The site on this enoyl-CoA hydratase/carnithine racemase from Mycobacteriales posed a problem of mixed chemistry. Aromatic and aliphatic side chains lay among charged ones, spread over a loop, a strand and a helix. A binder had to cover the nonpolar surface while leaving the neighboring polar groups either paired or open to water. All structures and binding outcomes described here came from computational prediction, and none was measured experimentally.

Target sequence: MSSTPRPPEGDWLGTPFLTLERRGPFAVVTVDRPDARNALSPAMYFGLRYAIAHCEADPDIHGLILTGTGDVFIPGGDLGRTGVDDWMDIGHLGMDATPFDTLRVTSLPVVAAVNGICQGGGFMITLCSDLSVVSERATFRVPELFRGISDTYYAQILARTIGPVRTRDLMLTGRVLTAAEALDWGLVNRVVPHDQLMERATEMLTGICRTAPVA

Starting nanobody (VHH): QVQLQESGGGLVQAGGSLRLSCAASGRTSSLIIMGWFRQAPGKEREFVTAIDLKLGPANYADSVKGRFTISRDNAKNTAYLQMNSLKPEDTAVYYCAGSERLSSRSESSYKYWGQGTQVTVSS

Residues are numbered sequentially along each chain, without an antibody numbering scheme. In the starting model, the binder's CDR2 lay against the target helix bearing Tyr50 and His54, CDR3 ran along the strand from Leu18 to Arg22, and all three CDRs met at or near the target's Trp12. Each variant was built from, and compared with, the best design up to that point, called the working design.

## Variant 1: L55I

With L55I in CDR2, predicted binding was weaker. Leu55 had rested on Tyr50, Ala53 and His54 of the target helix. Isoleucine kept the aromatic contacts but touched Ala57 in place of Ala53. Since the two residues are similarly hydrophobic, the earlier branch point of isoleucine probably fitted the helix less well. The starting sequence remained the working design.

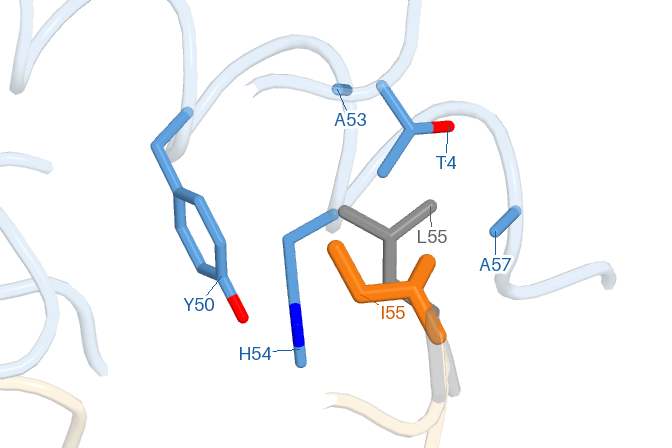
L55I beside target Tyr50, Ala53, His54 and Ala57, with the old side chain gray, the new one orange and target residues blue. Throughout, dashed lines are the polar contacts of just the one model drawn; the text goes by what most predictions agree on, which may be fewer bonds.

## Variant 2: P57F and E100D

P57F in CDR2 and E100D in CDR3 were together computed to be favorable. Pro57 had touched only the target's Tyr50, whereas phenylalanine also reached Thr4, Arg6 and Pro7. Asp100 preserved the main-chain hydrogen bond to target Arg22, although its charge sat near that of Glu21. The broader aromatic contact was a plausible source of the gain, but neither mutation was tested alone. Both were carried forward.

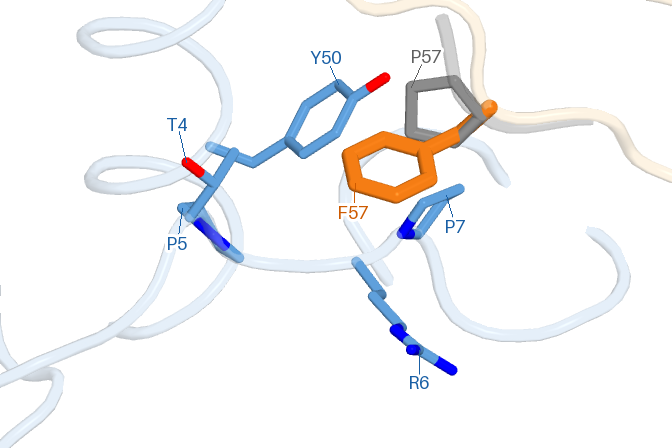
P57F with target Thr4, Arg6, Pro7 and Tyr50.

## Variant 3: D52V and S104K

Combining D52V in CDR2 with S104K in CDR3 weakened predicted binding. Asp52 had lain against the target's Trp12 while hydrogen bonding to Tyr50 and His54. Valine retained only the packing. Position 104 meanwhile traded contact with target Asp11 for Pro16. The missing hydrogen bonds were a likely cost, though the two effects could not be separated. The pair was discarded.

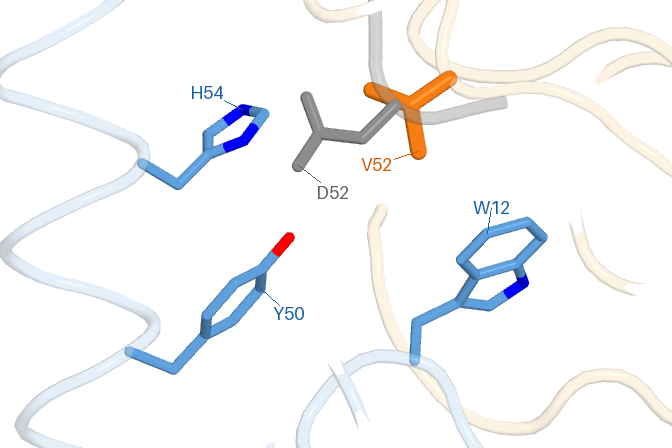
D52V with target Trp12, Tyr50 and His54.

## Variant 4: D52S

D52S alone made predicted binding much weaker, and it was rejected. The model no longer placed the nanobody with confidence. Serine can form hydrogen bonds, but it is shorter than aspartate and uncharged, so it probably could not engage the target's Tyr50 and His54 in the same way.

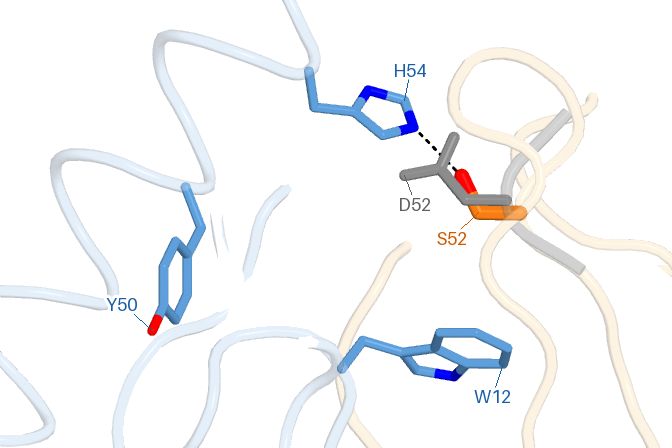
D52S with target Trp12, Tyr50 and His54.

## Variant 5: S103R

Predicted binding was stronger with S103R in CDR3. Serine had touched the target's Thr19 and shared a main-chain hydrogen bond with Trp12, while arginine bonded to the backbone of Pro16. Elsewhere, the binder's Phe57 and Asn59 gained hydrogen bonds to target Trp12 and Asp11, respectively. A long, cationic side chain may have suited this acidic loop. The mutation entered the working design.

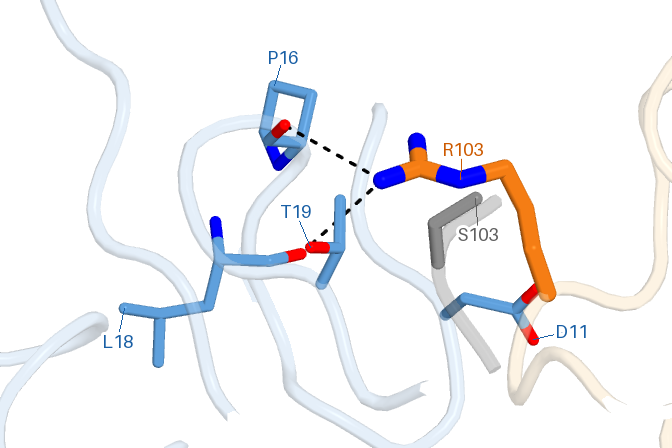
S103R with target Asp11, Pro16, Leu18 and Thr19.

## Variant 6: R101S

The CDR3 mutation R101S was computed to be unfavorable and was dropped. Serine still touched the target's Glu21, as arginine had, but the binder's Asn59 and Ser104 lost hydrogen bonds to target Asp11. The local contact explained little, although removing a positive charge beside a glutamate may have contributed.

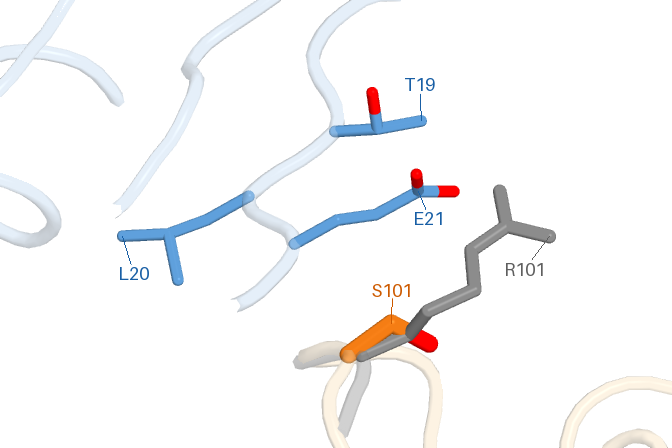
R101S with target Thr19, Leu20 and Glu21.

## Variant 7: L102K

L102K in CDR3 greatly weakened predicted binding. Leu102 had nestled among the target's Trp12, Leu13, Leu20, Tyr50 and His54, with its main chain hydrogen bonded to Leu20. Lysine yielded no reliable model of the complex, presumably because a charged group is costly to bury in such nonpolar surroundings. Leucine stayed.

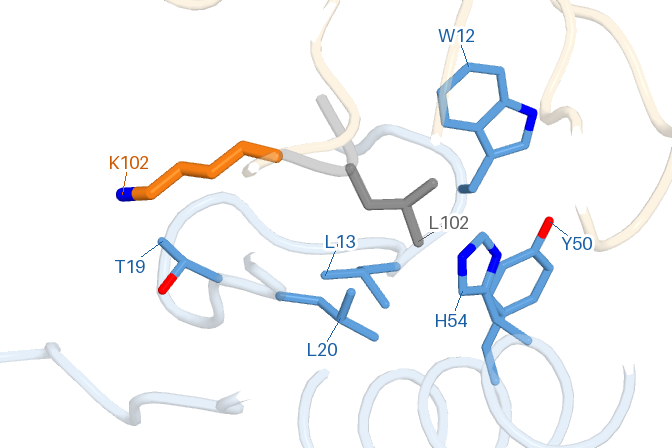
L102K laid onto the earlier design's pose, with target Trp12, Leu13, Leu20, Tyr50 and His54.

## Variant 8: D52T

With D52T, predicted binding was far weaker. Threonine remained against the target's Trp12 but made neither of the aspartate's hydrogen bonds, and the binder's Lys54 and Leu55 each lost some contact with the helix. As with serine, a hydroxyl apparently could not replace the carboxylate. Asp52 was retained.

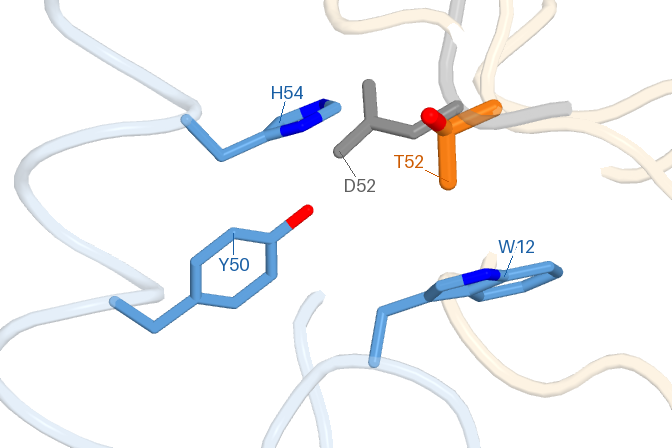
D52T with target Trp12, Tyr50 and His54.

## Variant 9: R101G

R101G was computed to be strongly unfavorable. Where arginine had rested on the target's Glu21, glycine only grazed Leu20 and Glu21, and the binder's Ala50 drew away from target Trp12. The penalty exceeded that of serine, perhaps because glycine also loosened the main chain next to the binder's Leu102. It was not kept.

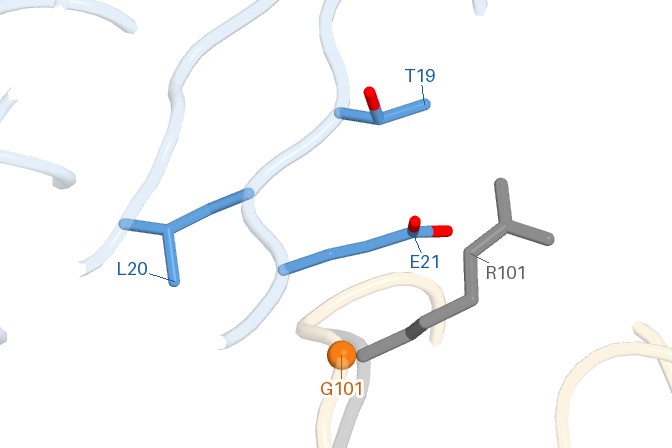
R101G with target Thr19, Leu20 and Glu21.

## Variant 10: K54L and S104M

Predicted binding became much weaker when K54L in CDR2 was paired with S104M. Lys54 had touched the target's His54 and formed a salt bridge with Asp58, while Ser104 had hydrogen bonded to Asp11. Both mutations put nonpolar side chains beside target carboxylates. No dependable complex emerged to show which mattered more, and both were abandoned.

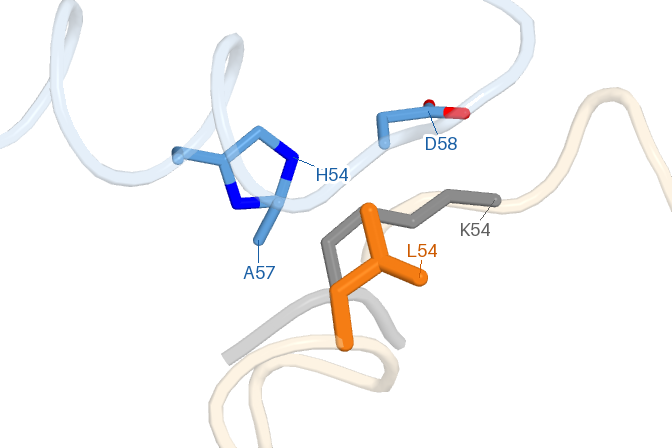
K54L with target His54, Ala57 and Asp58.

## Variant 11: R101Y and R103F

The CDR3 pair R101Y and R103F proved highly unfavorable in the computation. The arginines had contacted the target's Glu21 and the backbone of Pro16, and with aromatic rings in their places the binding mode was uncertain. Lost positive charge or added rigid bulk, at either position, could have been responsible. Both arginines remained.

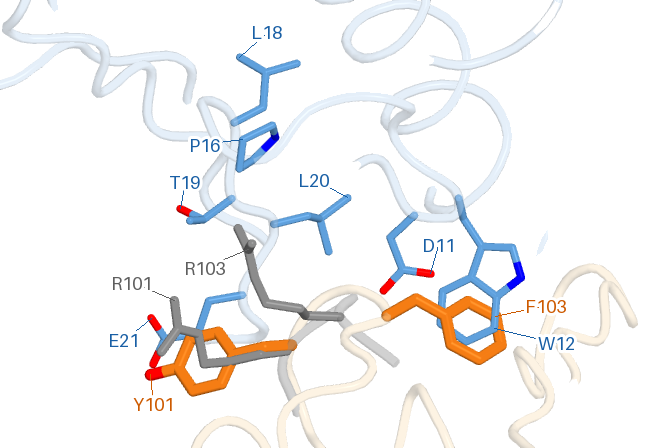
R101Y and R103F laid onto the earlier design's pose, with target Asp11, Pro16, Thr19 and Glu21.

## Variant 12: K54S

K54S strengthened predicted binding. The salt bridge to the target's Asp58 disappeared, but serine hydrogen bonded to the backbone of target His54 and Asp58 and still touched His54. Exposed salt bridges often contribute little, and a short polar residue may have fitted this part of the helix better. The result also suggested that losing the salt bridge had not by itself caused the K54L and S104M outcome. Ser54 joined the working design.

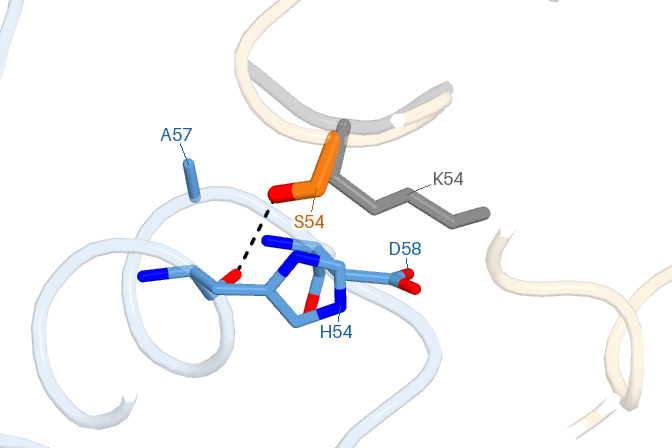
K54S with target His54, Ala57 and Asp58.

## Variant 13: L102Q

Predicted binding was much weaker with L102Q. Glutamine kept the main-chain bond to the target's Leu20 and still packed against Trp12, Leu13 and Leu20, but lost Tyr50. Taken with the lysine result, this suggested that the pocket disfavored polar groups even when they were uncharged. The mutation was rejected.

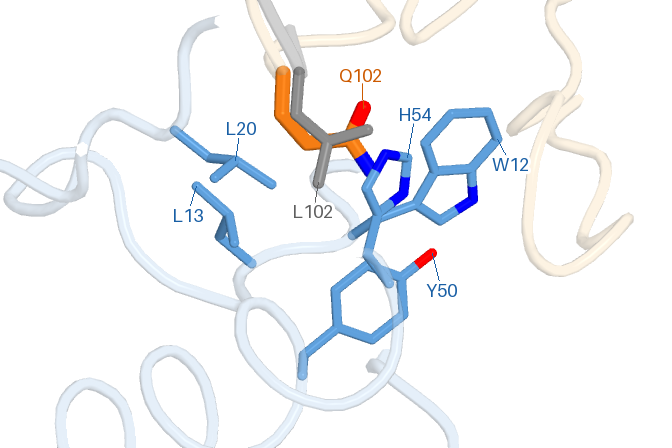
L102Q with target Trp12, Leu13, Leu20, Tyr50 and His54.

## Variant 14: A50V and L55F

Together, the CDR2 mutations A50V and L55F were computed to be very unfavorable. Ala50 had touched the target's Trp12, and Leu55 its helix. The variant could not be positioned reliably. Both replacements were larger, so crowding at either site was a reasonable inference. Neither was adopted.

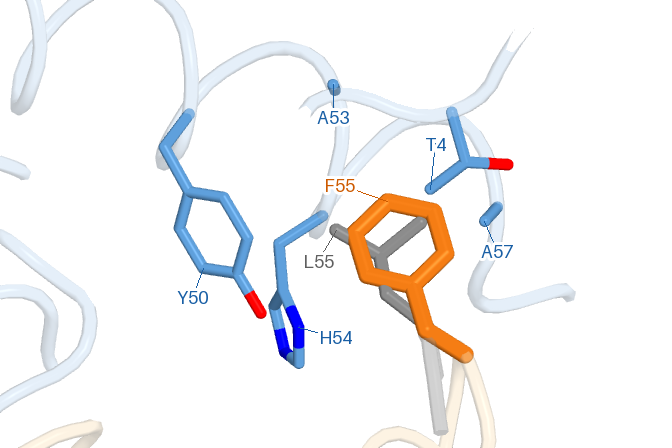
L55F with target Tyr50, Ala53, His54 and Ala57.

## Variant 15: L55P and S104G

L55P with S104G left predicted binding far weaker. Proline only brushed the target helix that leucine had covered, and glycine scarcely met target Asp11 and Trp12, where serine had made a backbone hydrogen bond and a packing contact. Each mutation also changed backbone flexibility, so the cause could not be assigned. The working design was unchanged.

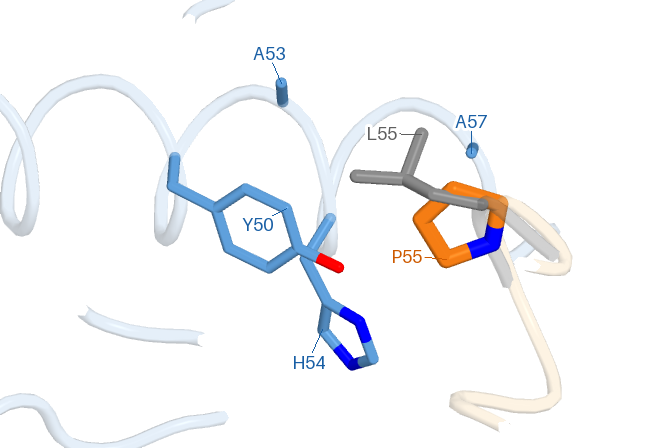
L55P with target Tyr50, Ala53, His54 and Ala57.

## Variant 16: R103K

R103K left predicted binding about the same. In the working design, Arg103 by now formed a salt bridge with the target's Asp11 and hydrogen bonds to the backbone of Thr15 and Leu18. Lysine made no persistent contact. Those specific bonds therefore seemed dispensable, and the shared positive charge may have mattered more. Arginine was kept.

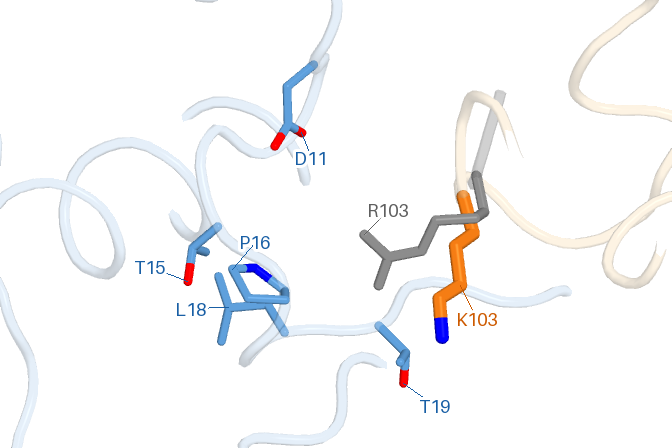
R103K with target Asp11, Thr15, Pro16 and Leu18.

## Variant 17: D52E and L55V

For D52E combined with L55V, predicted binding was much weaker, and no trustworthy complex was obtained. Glutamate kept the charge but may have overreached the target's Tyr50 and His54, while valine offered the helix less surface than leucine. Either could have been responsible, and both were set aside.

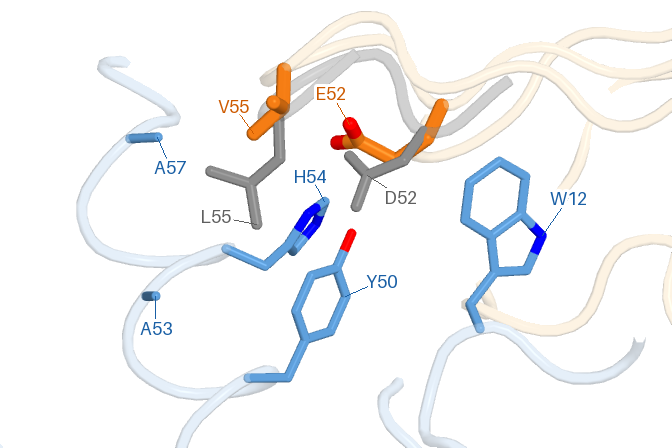
D52E and L55V with target Trp12, Tyr50, Ala53 and His54.

## Variant 18: S29D and L31H

The CDR1 mutations S29D and L31H were computed to be roughly neutral. Asp29 kept the backbone hydrogen bond to the target's Arg22 but lost the serine's contact with Asp60. Position 31 made no lasting target contact as either residue. A main-chain bond and a noncontacting position plausibly left room for substitution. The pair was not carried forward.

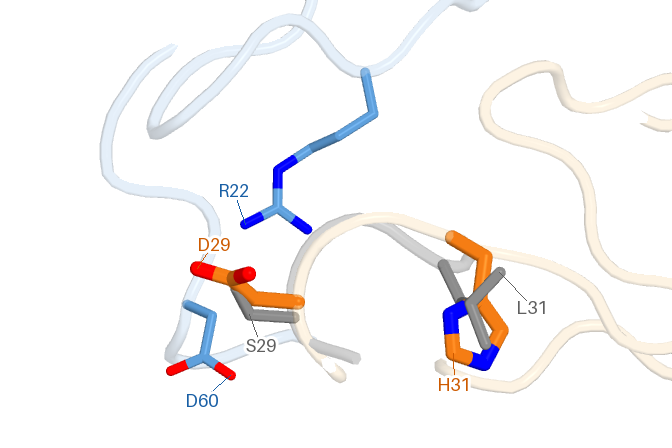
S29D and L31H with target Arg22 and Asp60.

## What the target favored

The best design was variant 12, which carried K54S, P57F, E100D and S103R. Its predicted binding was far stronger than that of the starting nanobody, and its interface was modelled with confidence.

Final sequence: QVQLQESGGGLVQAGGSLRLSCAASGRTSSLIIMGWFRQAPGKEREFVTAIDLSLGFANYADSVKGRFTISRDNAKNTAYLQMNSLKPEDTAVYYCAGSDRLRSRSESSYKYWGQGTQVTVSS

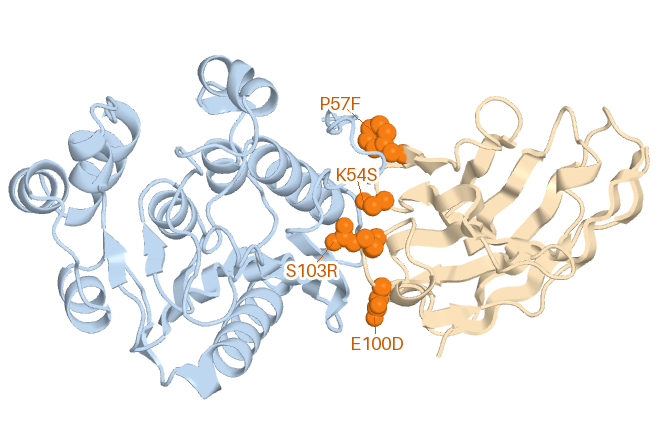
The final complex, with the target pale blue, the binder pale orange and side chains that differ from the start as orange spheres.

The predictions favored a closely fitted core. The binder's Leu102 supplied a nonpolar side chain to the pocket formed by target Trp12, Leu13, Leu20 and Tyr50. Asp52 offered a short carboxylate to target Tyr50 and His54, and every variant that replaced it had weaker predicted binding. Leu55 suited the helix better than its isomer, isoleucine.

Around that core, the predictions favored a small polar residue at binder position 54, arginine at 101 beside target Glu21, and a long cationic residue at 103. Phenylalanine at 57 was favored only as tested, together with Asp100. Main-chain hydrogen bonds from binder positions 100 and 102 held CDR3 along the target strand, while positions 29 and 31 tolerated the changes tried.

The clearest things to avoid were polar or charged groups at 102, loss of the carboxylate at 52, and a shortened side chain at 101. Added bulk at 50 and 55, aromatics at 101 and 103, a nonpolar residue at 54 and replacement of Ser104 were also disfavored, but only in paired mutations, so their individual costs remained uncertain.